User: The target is a LysM peptidoglycan-binding domain-containing protein from Bacteroidia.

Target sequence: MNSVVVKKGETLLQISKKYGCSIEDLKNWNNLKGNNIKINQRLVVSRSNSSKDTTTVQEKSTKGKLKYYTVKEGDTLWEIAQQFDGVTVEDIKRLNNLKNNKIQKGQRLKIQVIN

Starting antibody Fv, numbered sequentially along each chain (H: and L:, with target residues unprefixed): VH: QVQLQESGPGLVKPSETLSLTCTVSGGSLLTRRVQWGWIRQPPGKGLEWIGSINHSGRTNYNPSLKSRVTISVDTSKNQFSLKMNSMTAADTAVYYCARIKLIRDDDSSGSEAVYFLYWGQGTLVTVSS VL: QSALTQPPSVSGAPGQRVAISCTGSSANINDDYGVHWYQQLPRTAPKLLIYGNNKRPSGVPDRFSGSQSGTSASLVITGLQPEDEADYFCQSLDSSGNGLVFGTGTKVTVL

The predicted pose of the binder on its target:
Amino acid sequence: MNSVVVKKGETLLQISKKYGCSIEDLKNWNNLKGNNIKINQRLVVSRSNSSKDTTTVQEKSTKGKLKYYTVKEGDTLWEIAQQFDGVTVEDIKRLNNLKNNKIQKGQRLKIQVIN
Amino acid sequence: QVQLQESGPGLVKPSETLSLTCTVSGGSLLTRRVQWGWIRQPPGKGLEWIGSINHSGRTNYNPSLKSRVTISVDTSKNQFSLKMNSMTAADTAVYYCARIKLIRDDDSSGSEAVYFLYWGQGTLVTVSS
Amino acid sequence: QSALTQPPSVSGAPGQRVAISCTGSSANINDDYGVHWYQQLPRTAPKLLIYGNNKRPSGVPDRFSGSQSGTSASLVITGLQPEDEADYFCQSLDSSGNGLVFGTGTKVTVL
Repeated sequence: MNSVVVKKGETLLQISKKYGCSIEDLKNWNNLKGNNIKINQRLVVSRSNSSKDTTTVQEKSTKGKLKYYTVKEGDTLWEIAQQFDGVTVEDIKRLNNLKNNKIQKGQRLKIQVIN
Repeated sequence: QVQLQESGPGLVKPSETLSLTCTVSGGSLLTRRVQWGWIRQPPGKGLEWIGSINHSGRTNYNPSLKSRVTISVDTSKNQFSLKMNSMTAADTAVYYCARIKLIRDDDSSGSEAVYFLYWGQGTLVTVSS
Repeated sequence: QSALTQPPSVSGAPGQRVAISCTGSSANINDDYGVHWYQQLPRTAPKLLIYGNNKRPSGVPDRFSGSQSGTSASLVITGLQPEDEADYFCQSLDSSGNGLVFGTGTKVTVL
């Protein structure tokens, strides 16, 4: 876990952008109830000090709800992904073993929704 | 022909909220297989997609801006809007609204295309103390 | 968080050929999503020039063409005209984040 010391004038938004995490992540890692942080406060900003891709291993480590989507005429994967919170086109393709974006009306797609 | 026109204040004070509206004519916000988007361009610099909204009100935001951006639609006025909180000098830019076209090639390729087909003229928003 | 890389500028004399590269990652330039190109004349909004790698909308001259291979795309202008002096941007979809991303932009100068 990496941490930083809050500098004068820094906000959760600035720190989240600087360290590549979300405000929600910062709050969860530091047990913050609101957006108030103090100068010299130590904040955990990372789960690891390595530069490895943190999204390849555990983006789906939390229990997710499996849903099925039936492709409609004219659907695109981009639009389908947007219907489910936190779901990307890559997530859908990986879960359904799609080699390309070829989908057909009536096809059932597995969708893994986190939470 | 679909036409888009941005409207809103050209000057915003630091820390305040930008509010812009895009009025659509010659087409409906309820059109399927399109989305309605906002893009910005700092003077002399490149283009940055802010976010988009579809006919049902579902939004998709640039992750780097998501925490301070809200896009909404008013179908009765055929308008969609942008609100961006906590403006700073770095947010000074020309703001464009645009119609995003979504197509899928159903033939052998299976490819998809998502692109900005119609653009408004843009409106300069200056963030100045 | 992905950007598409373009050369800052290219130039050519009238009648010549110029090419503009657009380089990305497998998440944002690949066979599944097309690369699109926009022309931006001075003090105007961008205008769609090429979509789906190589398709021209009605009204775009055939001296503009596009291609994609691997994680790169290219816009080619043949028979360069003075009115082609503009900024050119590529754009794609980043499938790993569902975001729409633009290239860094290329200024074309007609000598």

Expert: All structures and effects here come from comparing computed models, not from measurements.

User: In CDR-H3, H:Ser108 grazes Lys102. Assume H:S108D were introduced. Is binding predicted to drop?

Expert: No, it's predicted to stay level, so the parent sequence stands. Aspartate could pair with lysine, but here it only brushes it.

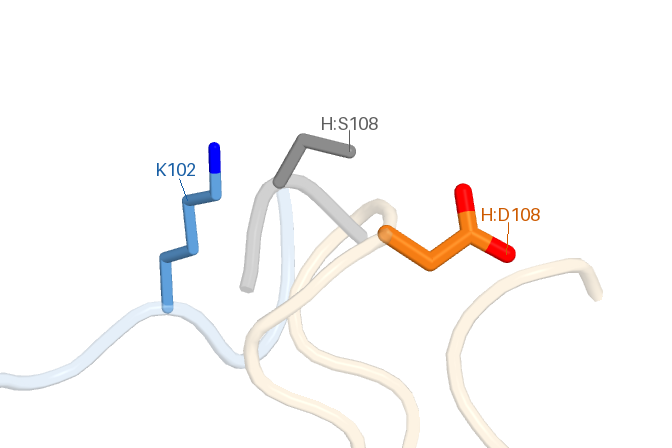
H:S108D beside Lys102, with the old side chain gray, the new one orange and the target blue. The close-ups each come from a single predicted structure, whose polar contacts are dashed; the text follows the consensus of the predictions, so the two can differ.

User: Nearby, H:Gly110 skims Asn101 and Lys102. Would H:G110N tighten or loosen the predicted grip?

Expert: Neither, likely, and it isn't kept. The modelled pose is uncertain, so the asparagine's contacts can't be read.

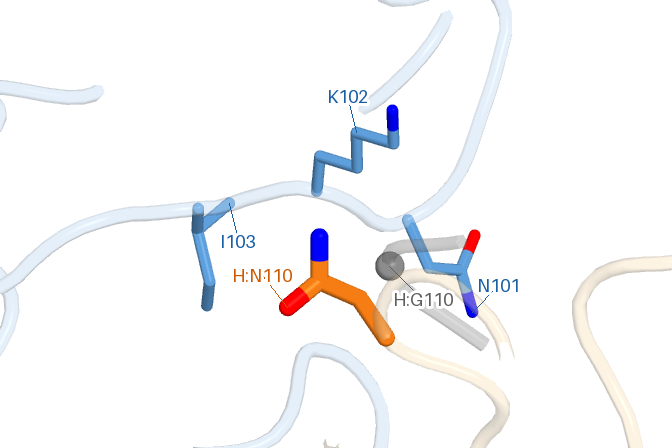
H:G110N with Asn101, Lys102 and Ile103.

User: Back at H:Ser108, beside Lys102, what's the predicted effect of H:S108T?

Expert: Neutral, and it isn't adopted. Threonine makes no lasting contact, suggesting that this side chain contributes little.

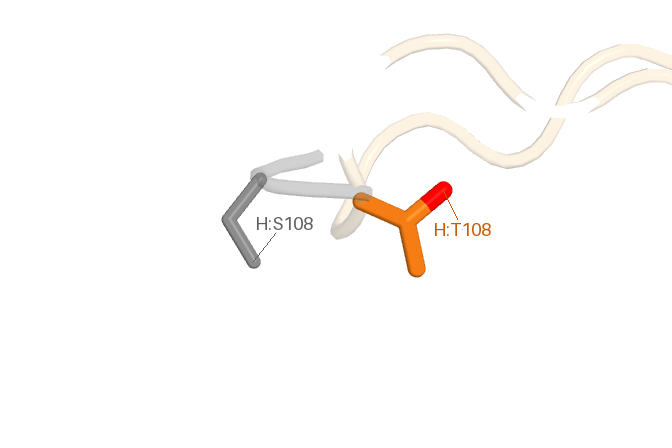
H:S108T, with the old binder overlaid on the new pose and no target residue near enough to draw.

User: L:Asp31 in CDR-L1 has no stable contact. With L:D31P, is binding predicted to drop?

Expert: No, it's predicted to rise, and this becomes the parent sequence. Proline doesn't engage the target either, but H:Arg58 gains a salt bridge to Asp85 and H:Glu112 a hydrogen bond to Trp78's backbone, while some light-chain contacts go. Proline may stiffen the loop and shift the fit.

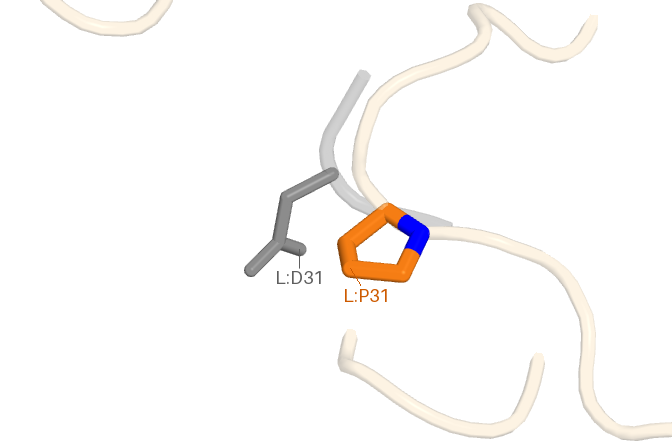
L:D31P, with no target residue close enough to show.

User: L:Asp32 forms a salt bridge with Lys93 and rests against Asn100 and Asn101. Would L:D32N tighten or loosen the modelled grip?

Expert: Neither, likely, so aspartate stays. Asparagine keeps only the Asn100 contact. A new backbone hydrogen bond between H:Ser109 and Lys102 may help offset the lost charge pair.

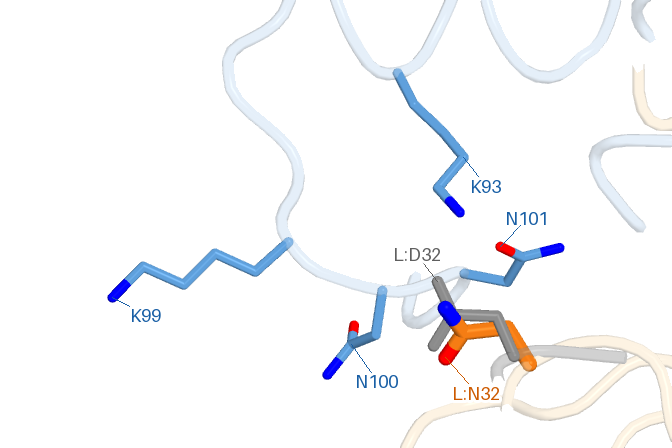
L:D32N with Lys93, Asn100 and Asn101.

User: H:Leu102 in CDR-H3 lies against Trp78 and Glu79. What's the predicted effect of H:L102V?

Expert: Positive, and it's carried forward. Valine keeps those contacts and adds Thr76. A shorter, branched hydrophobic side chain probably fits more snugly at the start of this target helix.

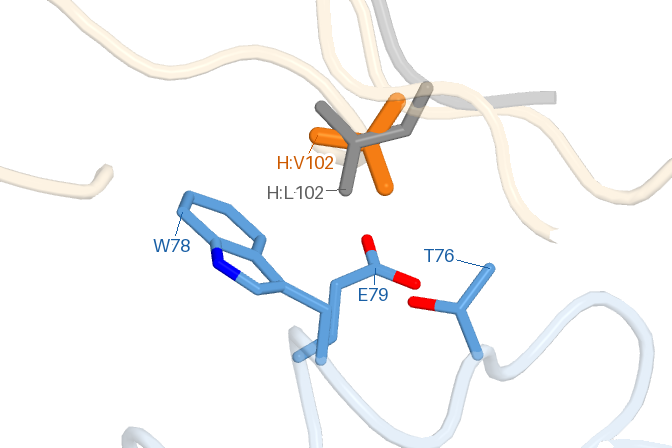
H:L102V with Thr76, Trp78 and Glu79.

User: H:Ser109 touches Asn100 and hydrogen-bonds to it through its own backbone, while H:Ser108 and H:Ala113 now lack steady contacts. Assume H:S108D/H:S109T/H:A113S. Is binding predicted to drop?

Expert: No, it's predicted to rise, and all three join the parent sequence. H:Thr109 keeps the Asn100 bond and pairs backbone to backbone with Lys102. H:Asp108 grazes Lys102, and H:Ser113 stays clear. Backbone pairing may help, but no change can be credited alone.

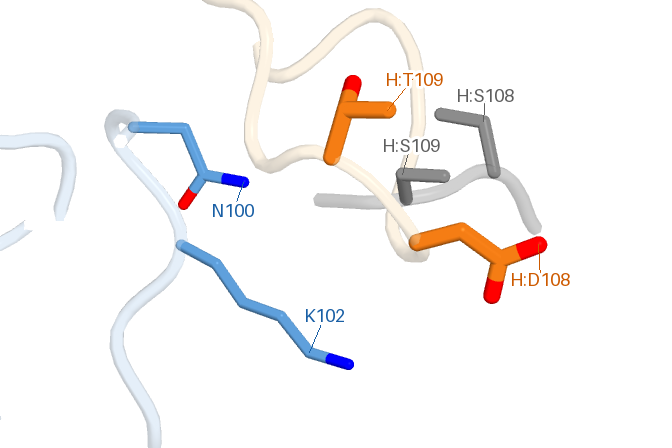
H:S109T and H:S108D with Asn100 and Lys102.

User: H:Val102 meets Thr76, Trp78 and Glu79, and H:Gly110 skims Asn101 and Lys102. Would H:V102K/H:G110Y tighten or loosen the predicted grip?

Expert: Loosen it greatly, so both are discarded. H:Lys102 gains a salt bridge to Glu79 and a bond to Gly74's backbone but loses Thr76, while H:Tyr110 only brushes Asn101. Burying a charge beside Trp78 could be costly, or tyrosine could distort the loop.

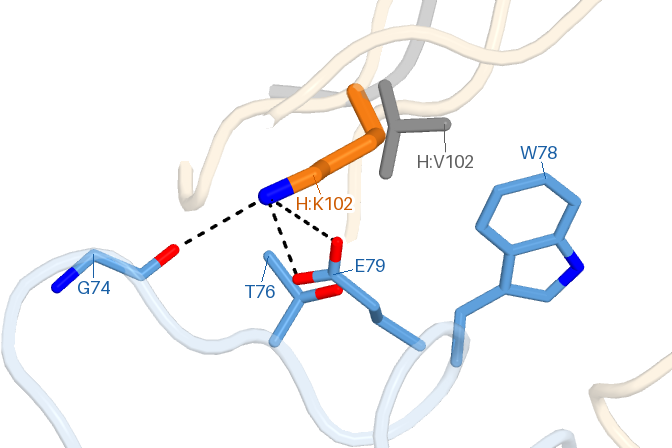
H:V102K with Gly74, Thr76, Trp78 and Glu79.

User: H:Ser52 grazes Trp78, H:Asp108 grazes Lys102, and L:Asp32 holds Lys93, Asn100 and Asn101. What's the predicted effect of H:S52R/H:D108P/L:D32E?

Expert: Strongly negative, and none is kept. No reliable pose emerges, so contacts can't explain it. Arginine crowding Trp78 or proline bending CDR-H3 are only guesses.

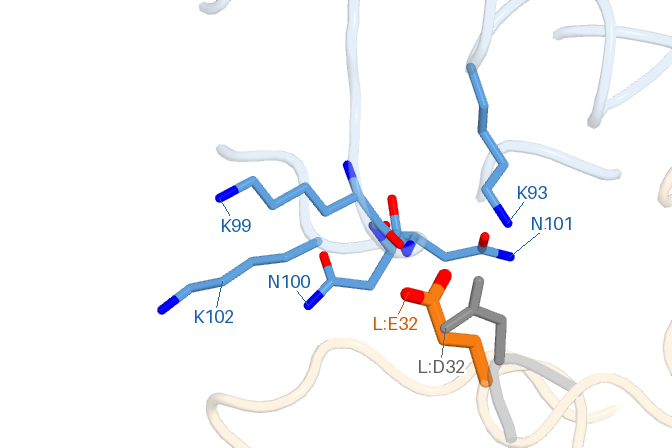
L:D32E overlaid on the earlier pose, with Lys93 and Lys99 through Lys102.

User: H:Arg33 in CDR-H1 forms salt bridges with Asp75 and Glu79 and bonds to the Glu73 and Gly74 backbone. H:Ser111 has no stable contact, and L:Asn30 brushes Glu90. With H:R33H/H:S111T/L:N30S, is binding predicted to drop?

Expert: No, it's predicted to hold level, and the parent sequence stays. Histidine touches Gly74 and hydrogen-bonds to Glu79, which may be enough without the salt bridges. The other new residues stay off the target.

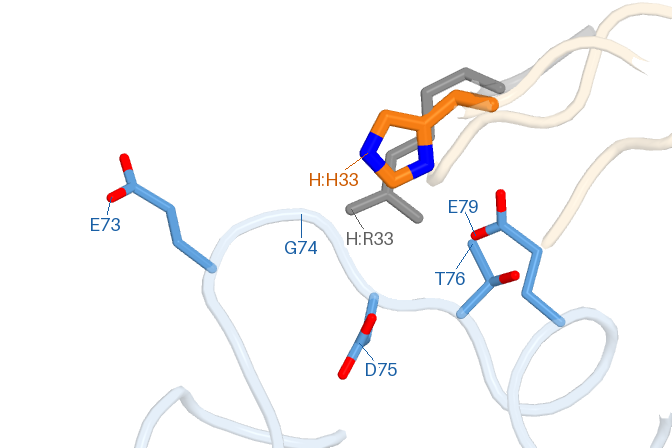
H:R33H with Glu73 through Thr76 and Glu79.

User: H:Leu117 in CDR-H3 is away from the target, and L:Gly97 in CDR-L3 skims Trp78, Val89 and Glu90. Would H:L117D/L:G97T tighten or loosen the modelled grip?

Expert: Tighten it, and both are carried forward. H:Asp117 remains out of contact and L:Thr97 just brushes Thr88. H:Asn54 and H:Arg58 gain hydrogen bonds to Gln82 as some light-chain contacts fade, so the benefit seems indirect and can't be assigned to either change.

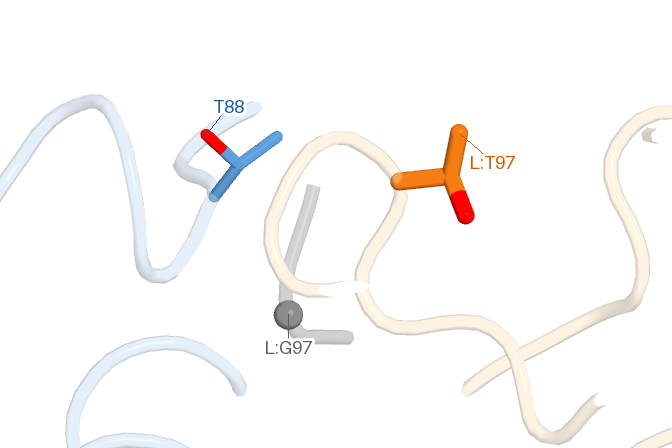
L:G97T near Thr88, with the old binder overlaid on the new pose.

User: H:Arg33 still holds the acidic stretch from Glu73 to Glu79. What's the predicted effect of H:R33H alone?

Expert: Neutral, so arginine stays. Histidine again bonds to Glu79, and neighbouring H:Arg32 takes over the Asp75 salt bridge, which probably cushions the swap.

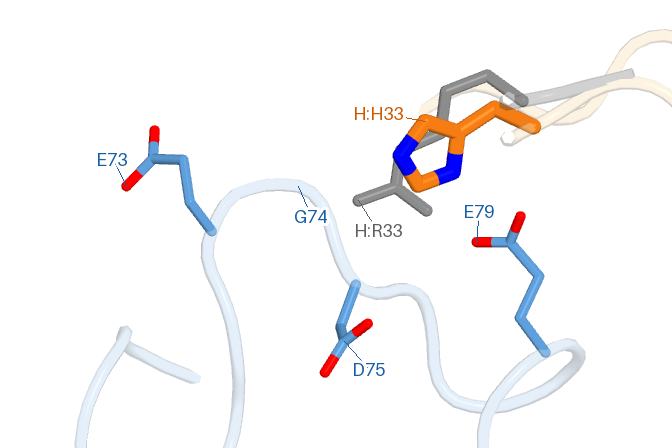
H:R33H with Glu73, Gly74, Asp75 and Glu79.

User: Assume H:R33H/L:D32N, replacing the residues that pair with Asp75, Glu79 and Lys93. Is binding predicted to drop?

Expert: No, it's predicted to stay level, and neither is adopted. Histidine bonds to Glu79, and L:Asn32 still lies against Asn100 and Asn101. The lost salt bridges seem dispensable, perhaps because water competes for exposed charges.

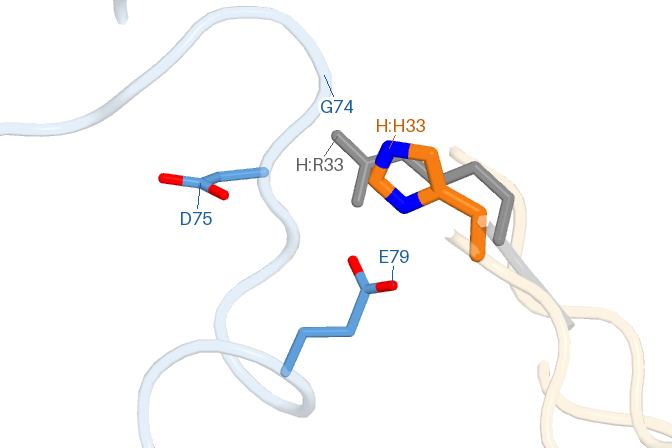
H:R33H with Gly74, Asp75 and Glu79, the old binder overlaid on the new pose.

User: H:Arg33 has those same acidic partners, and H:Gly57 in CDR-H2 has no lasting contact. Would H:R33H/H:G57R tighten or loosen the predicted grip?

Expert: Tighten it, and both enter the parent sequence. H:His33 bonds to Glu79 through side chain and backbone, while H:Arg32 takes Asp75 and Glu73's backbone. Since H:R33H alone is neutral, H:G57R appears to matter, by itself or in combination. It doesn't engage the target, so how it helps is unclear.

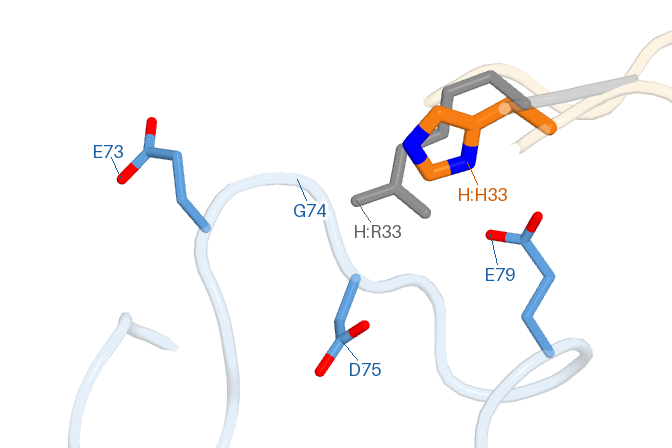
H:R33H with Glu73, Gly74, Asp75 and Glu79.

User: L:Asn30 now sits clear of the target. What's the predicted effect of L:N30S?

Expert: Neutral, and it isn't kept. Serine also stays clear, and hydrogen bonds gained and lost elsewhere seem to balance.

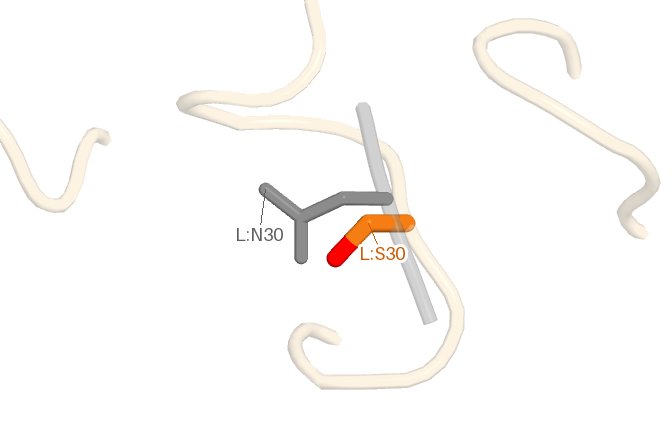
L:N30S, with no target residue near enough to draw.

User: H:Gln35 rests against Trp78 and hydrogen-bonds to Gln82, while L:Thr97 brushes Thr88. With H:Q35L/L:T97K, is binding predicted to drop?

Expert: Yes, it's predicted to drop sharply, and both are rejected. Leucine keeps Trp78 but cannot bond to Gln82, and H:Asn54 loses its Gln82 bond too. L:Lys97 only grazes Thr88. Leaving Gln82 short of polar partners is a plausible cause, though the lysine may contribute.

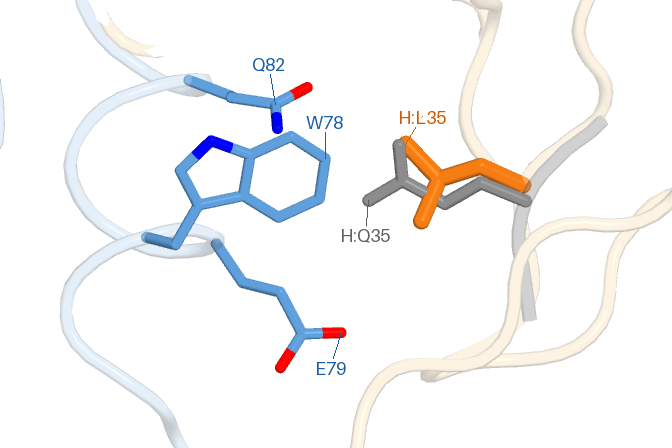
H:Q35L with Trp78, Glu79 and Gln82.

User: Which design comes out best?

Expert: The parent sequence from round 14, carrying H:R33H/H:G57R/H:L102V/H:S108D/H:S109T/H:A113S/H:L117D/L:D31P/L:G97T. It is predicted to bind far better than the start, with a confidently modelled interface.

Final sequence: VH: QVQLQESGPGLVKPSETLSLTCTVSGGSLLTRHVQWGWIRQPPGKGLEWIGSINHSRRTNYNPSLKSRVTISVDTSKNQFSLKMNSMTAADTAVYYCARIKVIRDDDDTGSESVYFDYWGQGTLVTVSS VL: QSALTQPPSVSGAPGQRVAISCTGSSANINPDYGVHWYQQLPRTAPKLLIYGNNKRPSGVPDRFSGSQSGTSASLVITGLQPEDEADYFCQSLDSSTNGLVFGTGTKVTVL

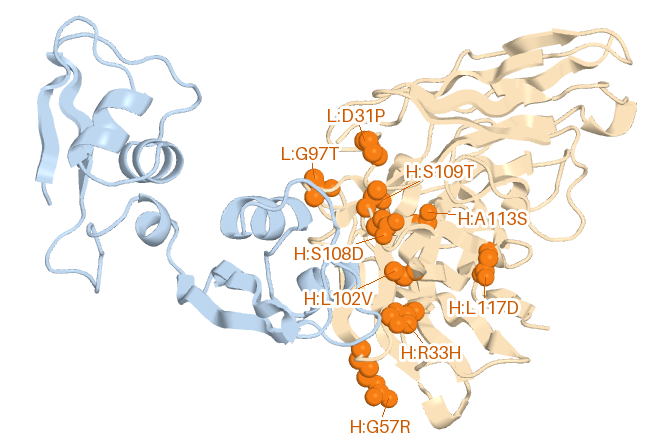
The final complex, with the target pale blue, the binder pale orange and changed side chains as orange spheres.

User: What does this target want from a binder?

Expert: The predictions favor enclosing Trp78 with hydrophobic side chains at H:Val102, H:Val114, L:Leu93 and L:Leu100, with compact valine preferred to leucine at H:102. Beside that core, they favor hydrogen-bonding partners: H:Gln35 and H:Asn54 for Gln82, and histidine or arginine at H:33 for Glu79. H:Arg32 and H:Arg58 supply positive charge for Asp75 and Asp85, while L:32 accepts aspartate or asparagine.

The target's backbone matters too. H:Thr109 follows Asn100 to Lys102, H:Glu112 bonds to Leu77 and Trp78, and L:Asn98 to Val87 and Val89. Loop positions with little direct contact can also be worth varying.

The predictions argue against long, charged side chains next to Trp78 and against removing Gln82's polar partners, although both warnings come from combined changes. An extra salt bridge alone is no sign of a better design.